Engineer: The target is a nucleoside kinase from Eubacteriales: MKKHLFLIGGASGCGKSAICQMLAGTMDKVICLDGDSLWHPQIFNMENTGQFYDLWFKLANDITNNGVSVAIFHAGLGLPENLTSFAIDTFDVHFLTLYCSNEELESRLLSRPEWKNAGERAYGFINAMKGMNMKYQHLLIENKIDTSDISLSESSSKVKEWILSCM

The starting minibinder is: SNYDFEKMSDKELLKVMKENEANSPDFLMAFIEFNKRHGLPVTFSEVSSLSKEEFLSILENIEKVDPFDDEDVKEEFEELLDLLRQ

A model of the two together, with the target as the first chain:
């Protein structure tokens, strides 16, 4: 029987990192990991992004061989076209997409401390992320969670319930 | 990368973006550094799946807010925008 792998995607600003942090250590049989934690620009680039995904899948295999499932929060890993043959052969893979309203996305992005001096420059990127958010909503992935108008605790509980329901 | 992006001028960053395919590693690193200098730090994971149209929109918005004074930089920038429009 194939081991469980959970891939949680969504555009920047939709709650991936915050939910990942909220869920860490709350499930006995599931490890939650931020997919950006293995990215290093001295090692990975667009020409070898497939090696980045393959590294994740091999690490997930080592973890799951110890009887614990893995949930990875990452936009790119949350896209089915980025699965490798190794991942397909090794795991029962479960996809979830996070999204939010355009209003909520804009509010969250504008609240970034590092963007305090961005001013109106931010709107080019915000508009791009609204487009990506819409694109993710139309993916052929059945499981989607709207993170608008609910607390981080509530959205995290919904993700946890989905994970446990697949096991 | 073969570049030290943090030490490159705006003109040099724009030239890297012109000489490389959108979504290529050097394009993305030059794009990230350029945005950072113009007050919009973004991460590789945030920009690695953007389309040419989205890169164009972001760059146009930076120019709209903070037009360049240097004629050589303006020329490089317009050439980049023209390439992305194709």
């Amino acid at each position: 029987m194939k081991k469980h792998l959970f891939l949680i995607g969504g555009a920047s600003g939709c709650g991936k990192s915050a939910i990942c942090q909220m869920l860490a250590g709350t499930m006995d049989k599931v490890i939650c990991l931020d997919g950006d934690s293995l990215w290093h620009p001295q090692i990975f680039n667009m020409e070898n992004t497939g090696q980045f995904y393959d590294l994740w899948f091999k690490l997930a295999n080592d973890i799951t061989n110890n009887g614990v499932s893995v949930a990875i929060f990452h936009a790119g890993l949350g896209l089915p076209e980025n699965l490798t043959s190794f991942a397909i052969d090794t795991f029962d893979v479960h996809f979830l997409t996070l999204y939010c309203s355009n209003e909520e996305l804009e509010s969250r992005l504008l609240s970034r401390p590092e963007w305090k001096n961005a001013g109106e420059r931010a709107y080019g990127f915000i508009n791009a992320m609204k487009g990506m958010n819409m694109k993710y909503q139309h993916l052929l992935i059945e499981n989607k969670i709207d993170t608008s108008d609910i607390s981080l605790s509530e959205s995290s509980s919904k993700v946890k319930e989905w994970i446990l329901s697949c096991m | 990368s073969n570049y030290d992006f943090e030490k490159m001028s705006d003109k040099e960053l724009l030239k890297v973006m012109k000489e490389n395919e959108a979504n290529s590693p050097d394009f993305l690193m030059a794009f990230i550094e350029f945005n950072k200098r113009h007050g919009l730090p973004v991460t590789f994971s945030e920009v690695s799946s953007l389309s040419k149209e989205e890169f164009l929109s972001i760059l146009e918005n930076i120019e709209k807010v903070d037009p360049f004074d240097d004629e050589d930089v303006k020329e490089e920038f317009e050439e980049l925008l023209d390439l992305l429009r194709q």

Analyst: All structures and binding effects here are model predictions, so experiments might show something different.

Engineer: The binder's Glu46 forms a salt bridge with target Arg112, hydrogen-bonds to Ser12 and rests against Phe125. Is binding diminished in the E46W mutant?

Analyst: Yes, predicted binding is greatly diminished, and the starting design stays the parent. No reliable bound arrangement emerges. Tryptophan cannot form the salt bridge and may also be too bulky here.

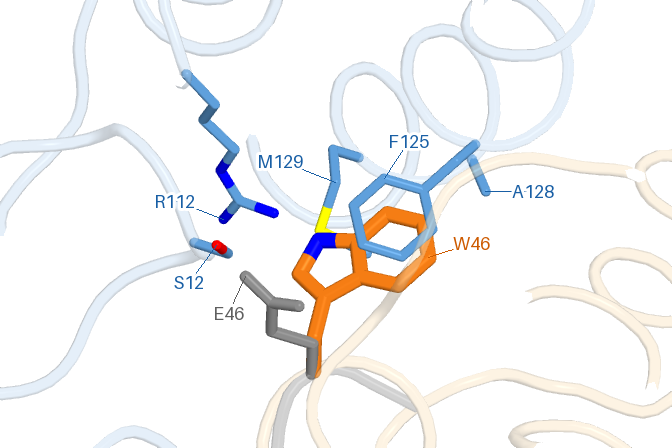
E46W laid onto the parent's pose near target Ser12, Arg112 and Phe125, with the old side chain gray, the new one orange and target residues blue. These views use one predicted model apiece and draw its polar contacts as dashes; the text goes by what most predictions agree on, which may be fewer bonds.

Engineer: Binder Met29 grazes target Pro41, Val42 lies against target Phe125, and Ser49 just reaches target Met132. Good or bad for binding: M29K, V42L and S49L together?

Analyst: Good, by prediction, and this mutant becomes the parent. In a binder loop, Leu49 now covers target Ala75, Gly76 and Met132. Lys29 and Leu42 keep their predecessors' contacts, while Glu46 loses its packing against target Ser12. Leu49's added nonpolar contact is a plausible reason, though no substitution is isolated.

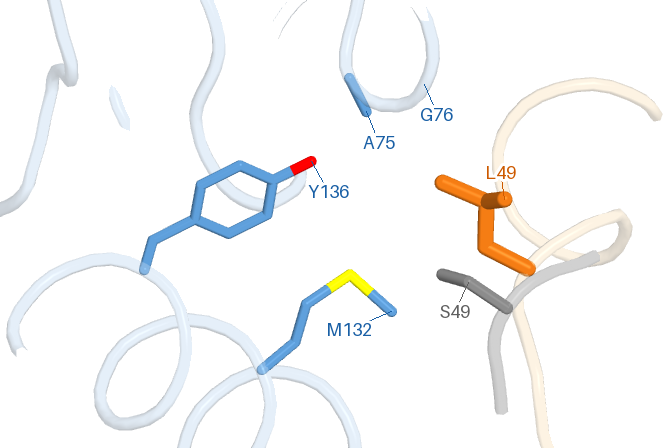
S49L with target Ala75, Gly76 and Met132.

Engineer: Binder Leu40 sits against target Trp115 and Ala122, and Glu46 still holds target Ser12 and Arg112. Is it true, as my colleague thinks, that L40W with E46M binds more poorly than the parent?

Analyst: Yes, it is predicted to bind far more poorly. Trp40 additionally reaches target Ala118, but Met46 keeps only target Phe125, and binder Pro41 loses its backbone hydrogen bond to target Trp115. The lost polar bonds probably outweigh the gains, including a salt bridge from binder Glu54 to target Lys135.

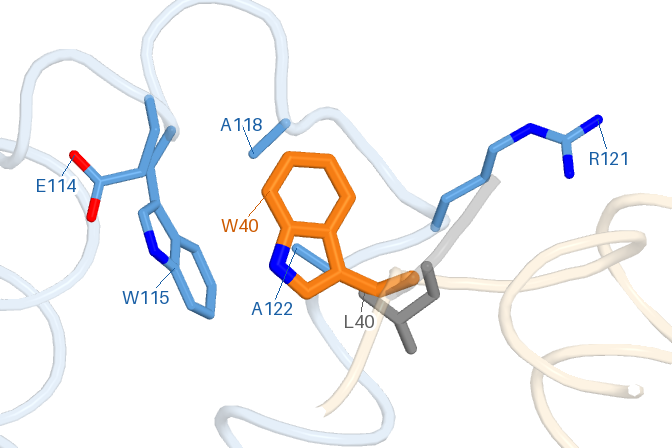
L40W, with the parent laid onto the new pose, near target Trp115, Ala118 and Ala122.

Engineer: The binder's loop residue Pro41 packs against target Glu114 and Trp115, besides making that backbone bond. Is P41N worth pursuing for binding?

Analyst: No, it is expected to bind worse. Asn41 keeps the bond and adds one to the backbone of target Glu114, but stops packing against Trp115. Binder Leu49 and Asn61 also lose some packing. The extra hydrogen bond apparently cannot make up for these losses.

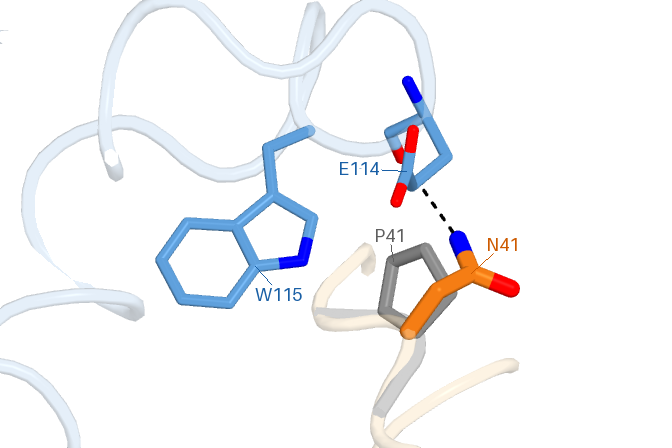
P41N with target Glu114 and Trp115.

Engineer: Back to binder Glu46, the partner of target Ser12 and Arg112. Is E46M alone predicted to bind more strongly?

Analyst: No, it appears to bind more weakly. Met46 lies against target Trp115 and Phe125 without either polar bond, and binder Pro41 lets go of target Glu114 and Trp115. Nonpolar contact seems a poor replacement for the acid. The decline is larger with L40W included, suggesting that Trp40 adds a cost in that pairing.

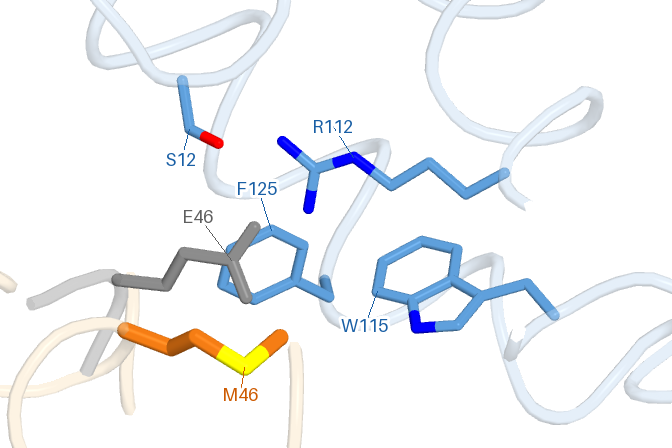
E46M with target Ser12, Arg112, Trp115 and Phe125.

Engineer: Binder Leu40 touches target Trp115 and Ala122, Leu49 covers target Ala75, Gly76 and Met132, and Val65 meets target Glu120 and Arg121. Do L40M, L49M and V65Q together diminish binding?

Analyst: Yes, computed binding falls sharply. Met40 spreads onto target Ala118 and Arg121, but Met49 retains only Met132, and Gln65 merely brushes Glu120. Binder His38 and Pro41 lose their backbone bonds to the target, although Gly39 gains one. Flexible side chains may fit these sites less snugly than branched ones, but the blame cannot be divided.

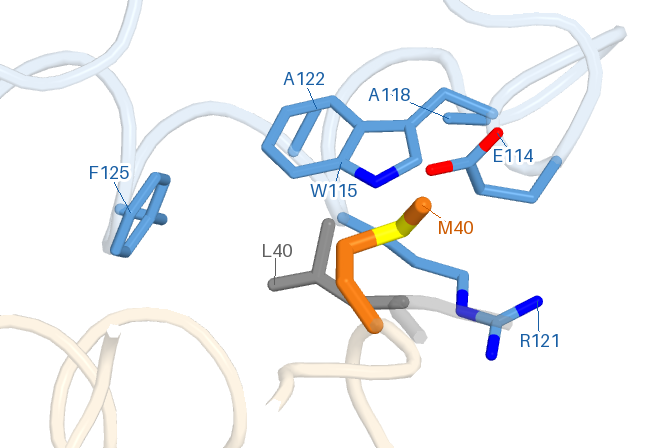
L40M with target Trp115, Ala118, Arg121 and Ala122.

Engineer: Val47, in the binder's third helix, has no lasting contact with the target. Good or bad for binding: V47I?

Analyst: Neither, in the predictions, so the parent stays. Ile47 only skims target Phe125, and binder Leu49 picks up target Leu79. The extra carbon probably buries too little surface to matter.

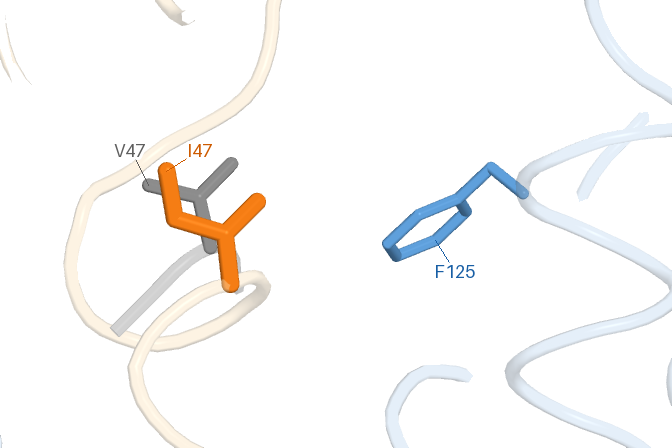
V47I with target Phe125.

Engineer: P41L with E46Q changes the binder's partners for target Glu114 and Trp115, and for Ser12 and Arg112. My colleague expects poorer binding. Do the predictions agree?

Analyst: Yes, predicted binding is poorer. Leu41 keeps the backbone bond to target Trp115 but no longer packs against it, and Gln46 touches only target Phe125. Glutamine has glutamate's shape without its charge, which points to the charge mattering, although Leu41 may contribute.

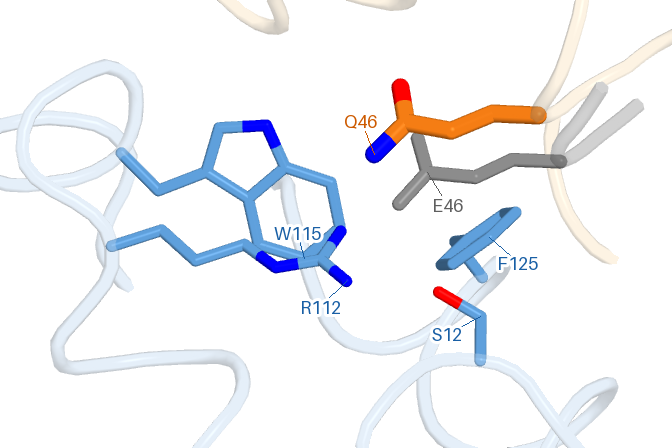
E46Q with target Ser12, Arg112 and Phe125.

Engineer: In the binder's fourth helix, Glu54 touches target Ala128, and Ile58 lies over target Gly124 and Phe125. Is E54T with I58F worth pursuing?

Analyst: No, modelled binding is far worse. The binder's placement is too uncertain for contacts to explain why. Phenylalanine might crowd the target helix, and threonine is less favorable in helices than glutamate.

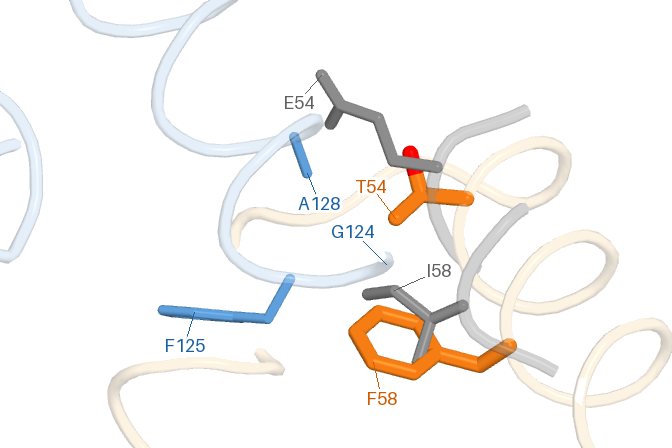
I58F and E54T with target Gly124, Phe125 and Ala128.

Engineer: Asn23, in a binder loop, rests on target Met46. Is N23L predicted to bind more strongly?

Analyst: No, it appears comparable and is not kept. Leu23 touches the same methionine, so a more hydrophobic side chain seems to add little here.

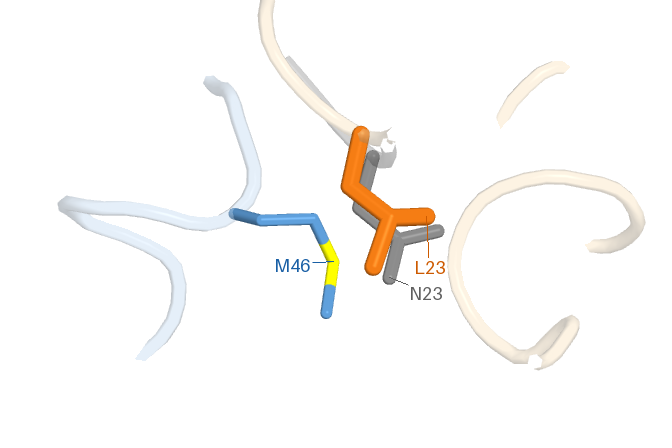
N23L with target Met46.

Engineer: Binder Glu46 bonds to target Ser12 and Arg112, while Glu54 leans on target Ala128. Is binding diminished by E46A with E54Q?

Analyst: Yes, the prediction is diminished binding. Ala46 retains only target Phe125, whereas Gln54 keeps its packing and adds a hydrogen bond to target Ala128's backbone. Given E46M alone, losing the acid at 46 is the likelier cause.

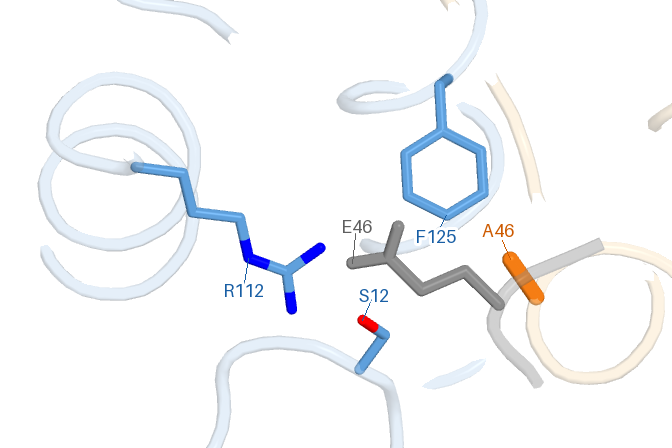
E46A with target Ser12, Arg112 and Phe125.

Engineer: Pro25, in the binder's second helix, sits against target Asn45. Good or bad for binding: P25G?

Analyst: Good, as modelled, and this is the new parent. Gly25 makes a backbone-to-backbone hydrogen bond with target Glu47. Binder Lys29 now meets target Trp39 and bonds to the backbone of target Phe44, while binder Thr43 bonds to target Asp36. Removing proline's ring frees a backbone NH and makes room, which may let the chains approach more closely.

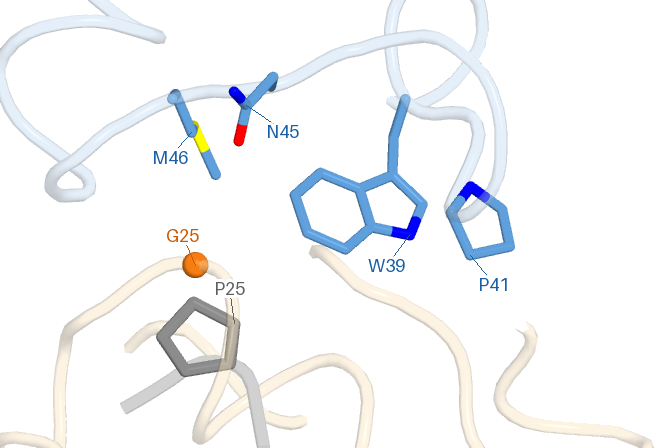
P25G with target Trp39, Pro41, Asn45 and Met46.

Engineer: Binder His38 bonds through its backbone to target Arg121. Binder Phe44 nestles among target Trp39, Met46, Thr49 and Phe52, and Glu46 holds target Ser12 and Arg112. Does combining H38Q, F44Y and E46D weaken binding, as my colleague thinks?

Analyst: No, predicted binding is comparable, and the parent stays. Gln38 and Asp46 preserve those polar bonds. The binder shifts, with Tyr44 against target Trp39 and Pro41 and Leu42 reaching target Trp115, but Gly25 and Lys29 lose their recent gains. These changes may offset one another.

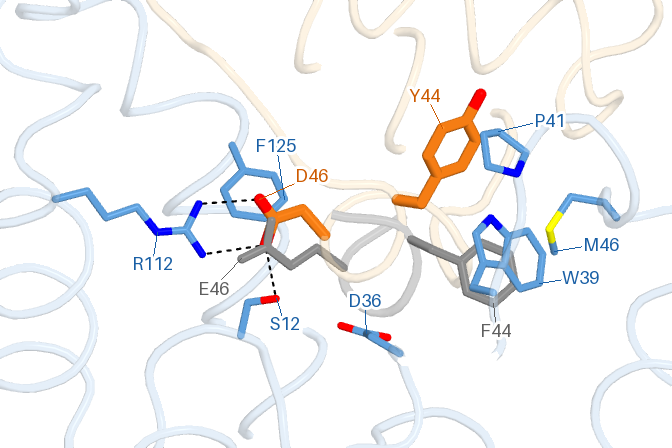
E46D and F44Y with target Ser12, Trp39, Pro41 and Arg112.

Engineer: Binder Ser48 hardly reaches target Thr49 and Tyr53. Is S48E worth pursuing together with E46D, which shortens the acid facing target Ser12 and Arg112?

Analyst: Yes, it is predicted to bind better and becomes the parent. Glu48 hydrogen-bonds to target Tyr53 and the backbone of Gly76, and packs against Tyr53 and His74. Asp46 keeps both polar bonds, though some contacts elsewhere go, including binder Gly25's bond to target Glu47 and Pro41's packing against target Trp115. Glu48's longer reach plausibly explains the gain, but neither substitution appears alone.

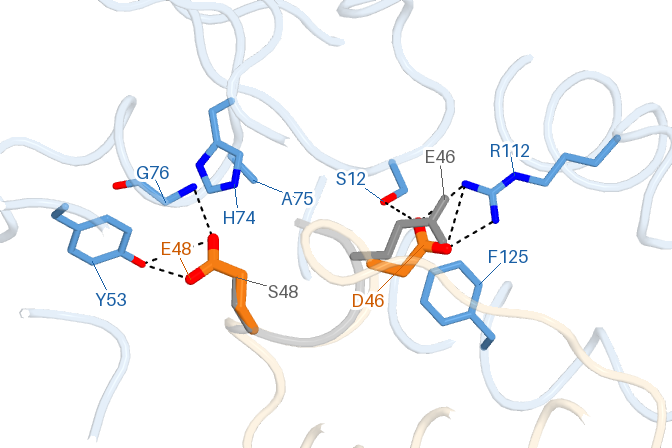
E46D and S48E with target Ser12, Tyr53, His74, Gly76 and Arg112.

Engineer: Binder His38 and Pro41 make backbone bonds to target Arg121 and Trp115, respectively, and binder Phe44 touches target Trp39, Thr49 and Phe52. Is the H38Q, P41D and F44Y mutant predicted to bind more strongly?

Analyst: No, it appears comparable and is not carried forward. Gln38 only grazes the target, Asp41 keeps proline's contacts, and Tyr44 lies against target Trp39, Met46 and Phe52. Tyrosine probably preserves the aromatic fit, and proline may matter less now that it does not pack against target Trp115.

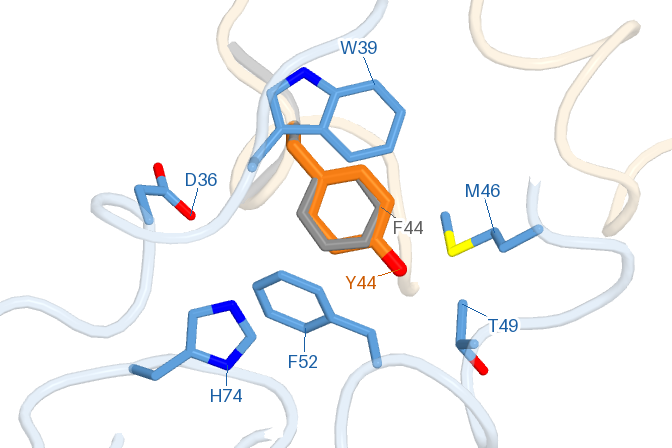
F44Y with target Trp39, Met46, Thr49 and Phe52.

Engineer: Binder Glu6 has no persistent target contact, Ser45 hydrogen-bonds to target Asp36, and Leu49 covers target Ala75, Gly76, Leu79 and Met132. Is binding diminished with E6T, S45L and L49V?

Analyst: Yes, expected binding drops steeply. Thr6 stays uninvolved, Leu45 touches target Asp36 without hydrogen bonds, and Val49 reaches only target Met132. Binder Gly25 and Lys29 also lose bonds to the target backbone. A nonpolar group beside an acid and a shorter side chain at 49 could both be costly.

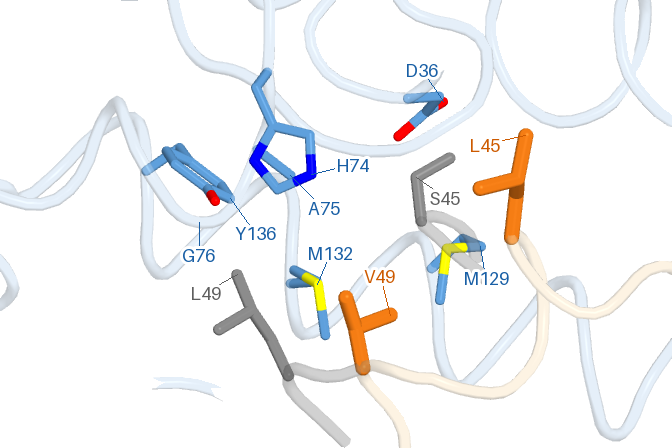
L49V and S45L with target Asp36, Ala75, Gly76 and Met132.

Engineer: Binder Glu54 and Ile58 lie along target Ala128, Gly124 and Phe125, while Asn61 bonds to the backbones of target Glu120 and Arg121. Good or bad for binding: E54D, I58A and N61S?

Analyst: Bad, according to the prediction. Asp54 still touches target Ala128, but Ala58 makes only faint contact, and Ser61 bonds to target Gly124's backbone instead. The shorter side chains probably cover this target helix less well.

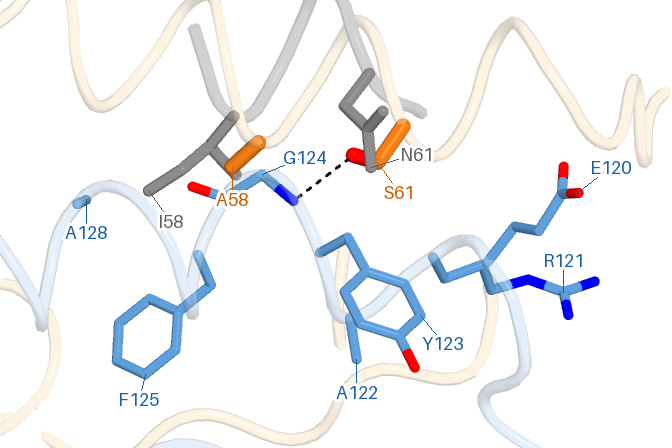
N61S and I58A with target Glu120, Arg121, Gly124 and Phe125.

Engineer: Which design comes out best overall?

Analyst: The one carrying P25G, M29K, V42L, E46D, S48E and S49L. It is predicted to bind far better than the start, with a confidently modelled interface: SNYDFEKMSDKELLKVMKENEANSGDFLKAFIEFNKRHGLPLTFSDVELLSKEEFLSILENIEKVDPFDDEDVKEEFEELLDLLRQ

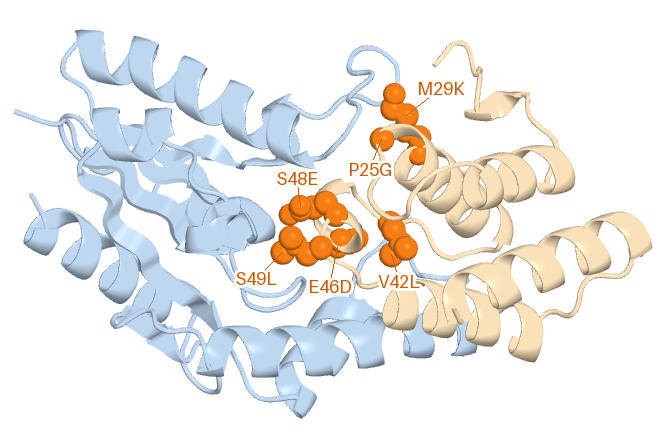
The final complex, with the target pale blue, the binder pale orange and side chains that differ from the start as orange spheres.

Engineer: What does this target want from a binder?

Analyst: The predictions favor a polar third helix: aspartate or glutamate at binder position 46 for target Ser12 and Arg112, serine at 45 for target Asp36, and glutamate at 48 for target Tyr53 and Gly76. Around these, they favor leucine at 49 on the target's Ala75, Gly76 and Met132 patch, an aromatic ring at 44 against target Trp39, and leucines at 40 and 42 by target Trp115 and Phe125. Binder Ile58 and Asn61 suit the target helix around Gly124, and Gly25 allows backbone bonding to a target loop.

They disfavor removing the charge at 46 above all. With less certainty, because the evidence comes from combined substitutions, they also disfavor enlarging 40, putting a nonpolar residue at 45, replacing Leu49, and making 58 much larger or smaller.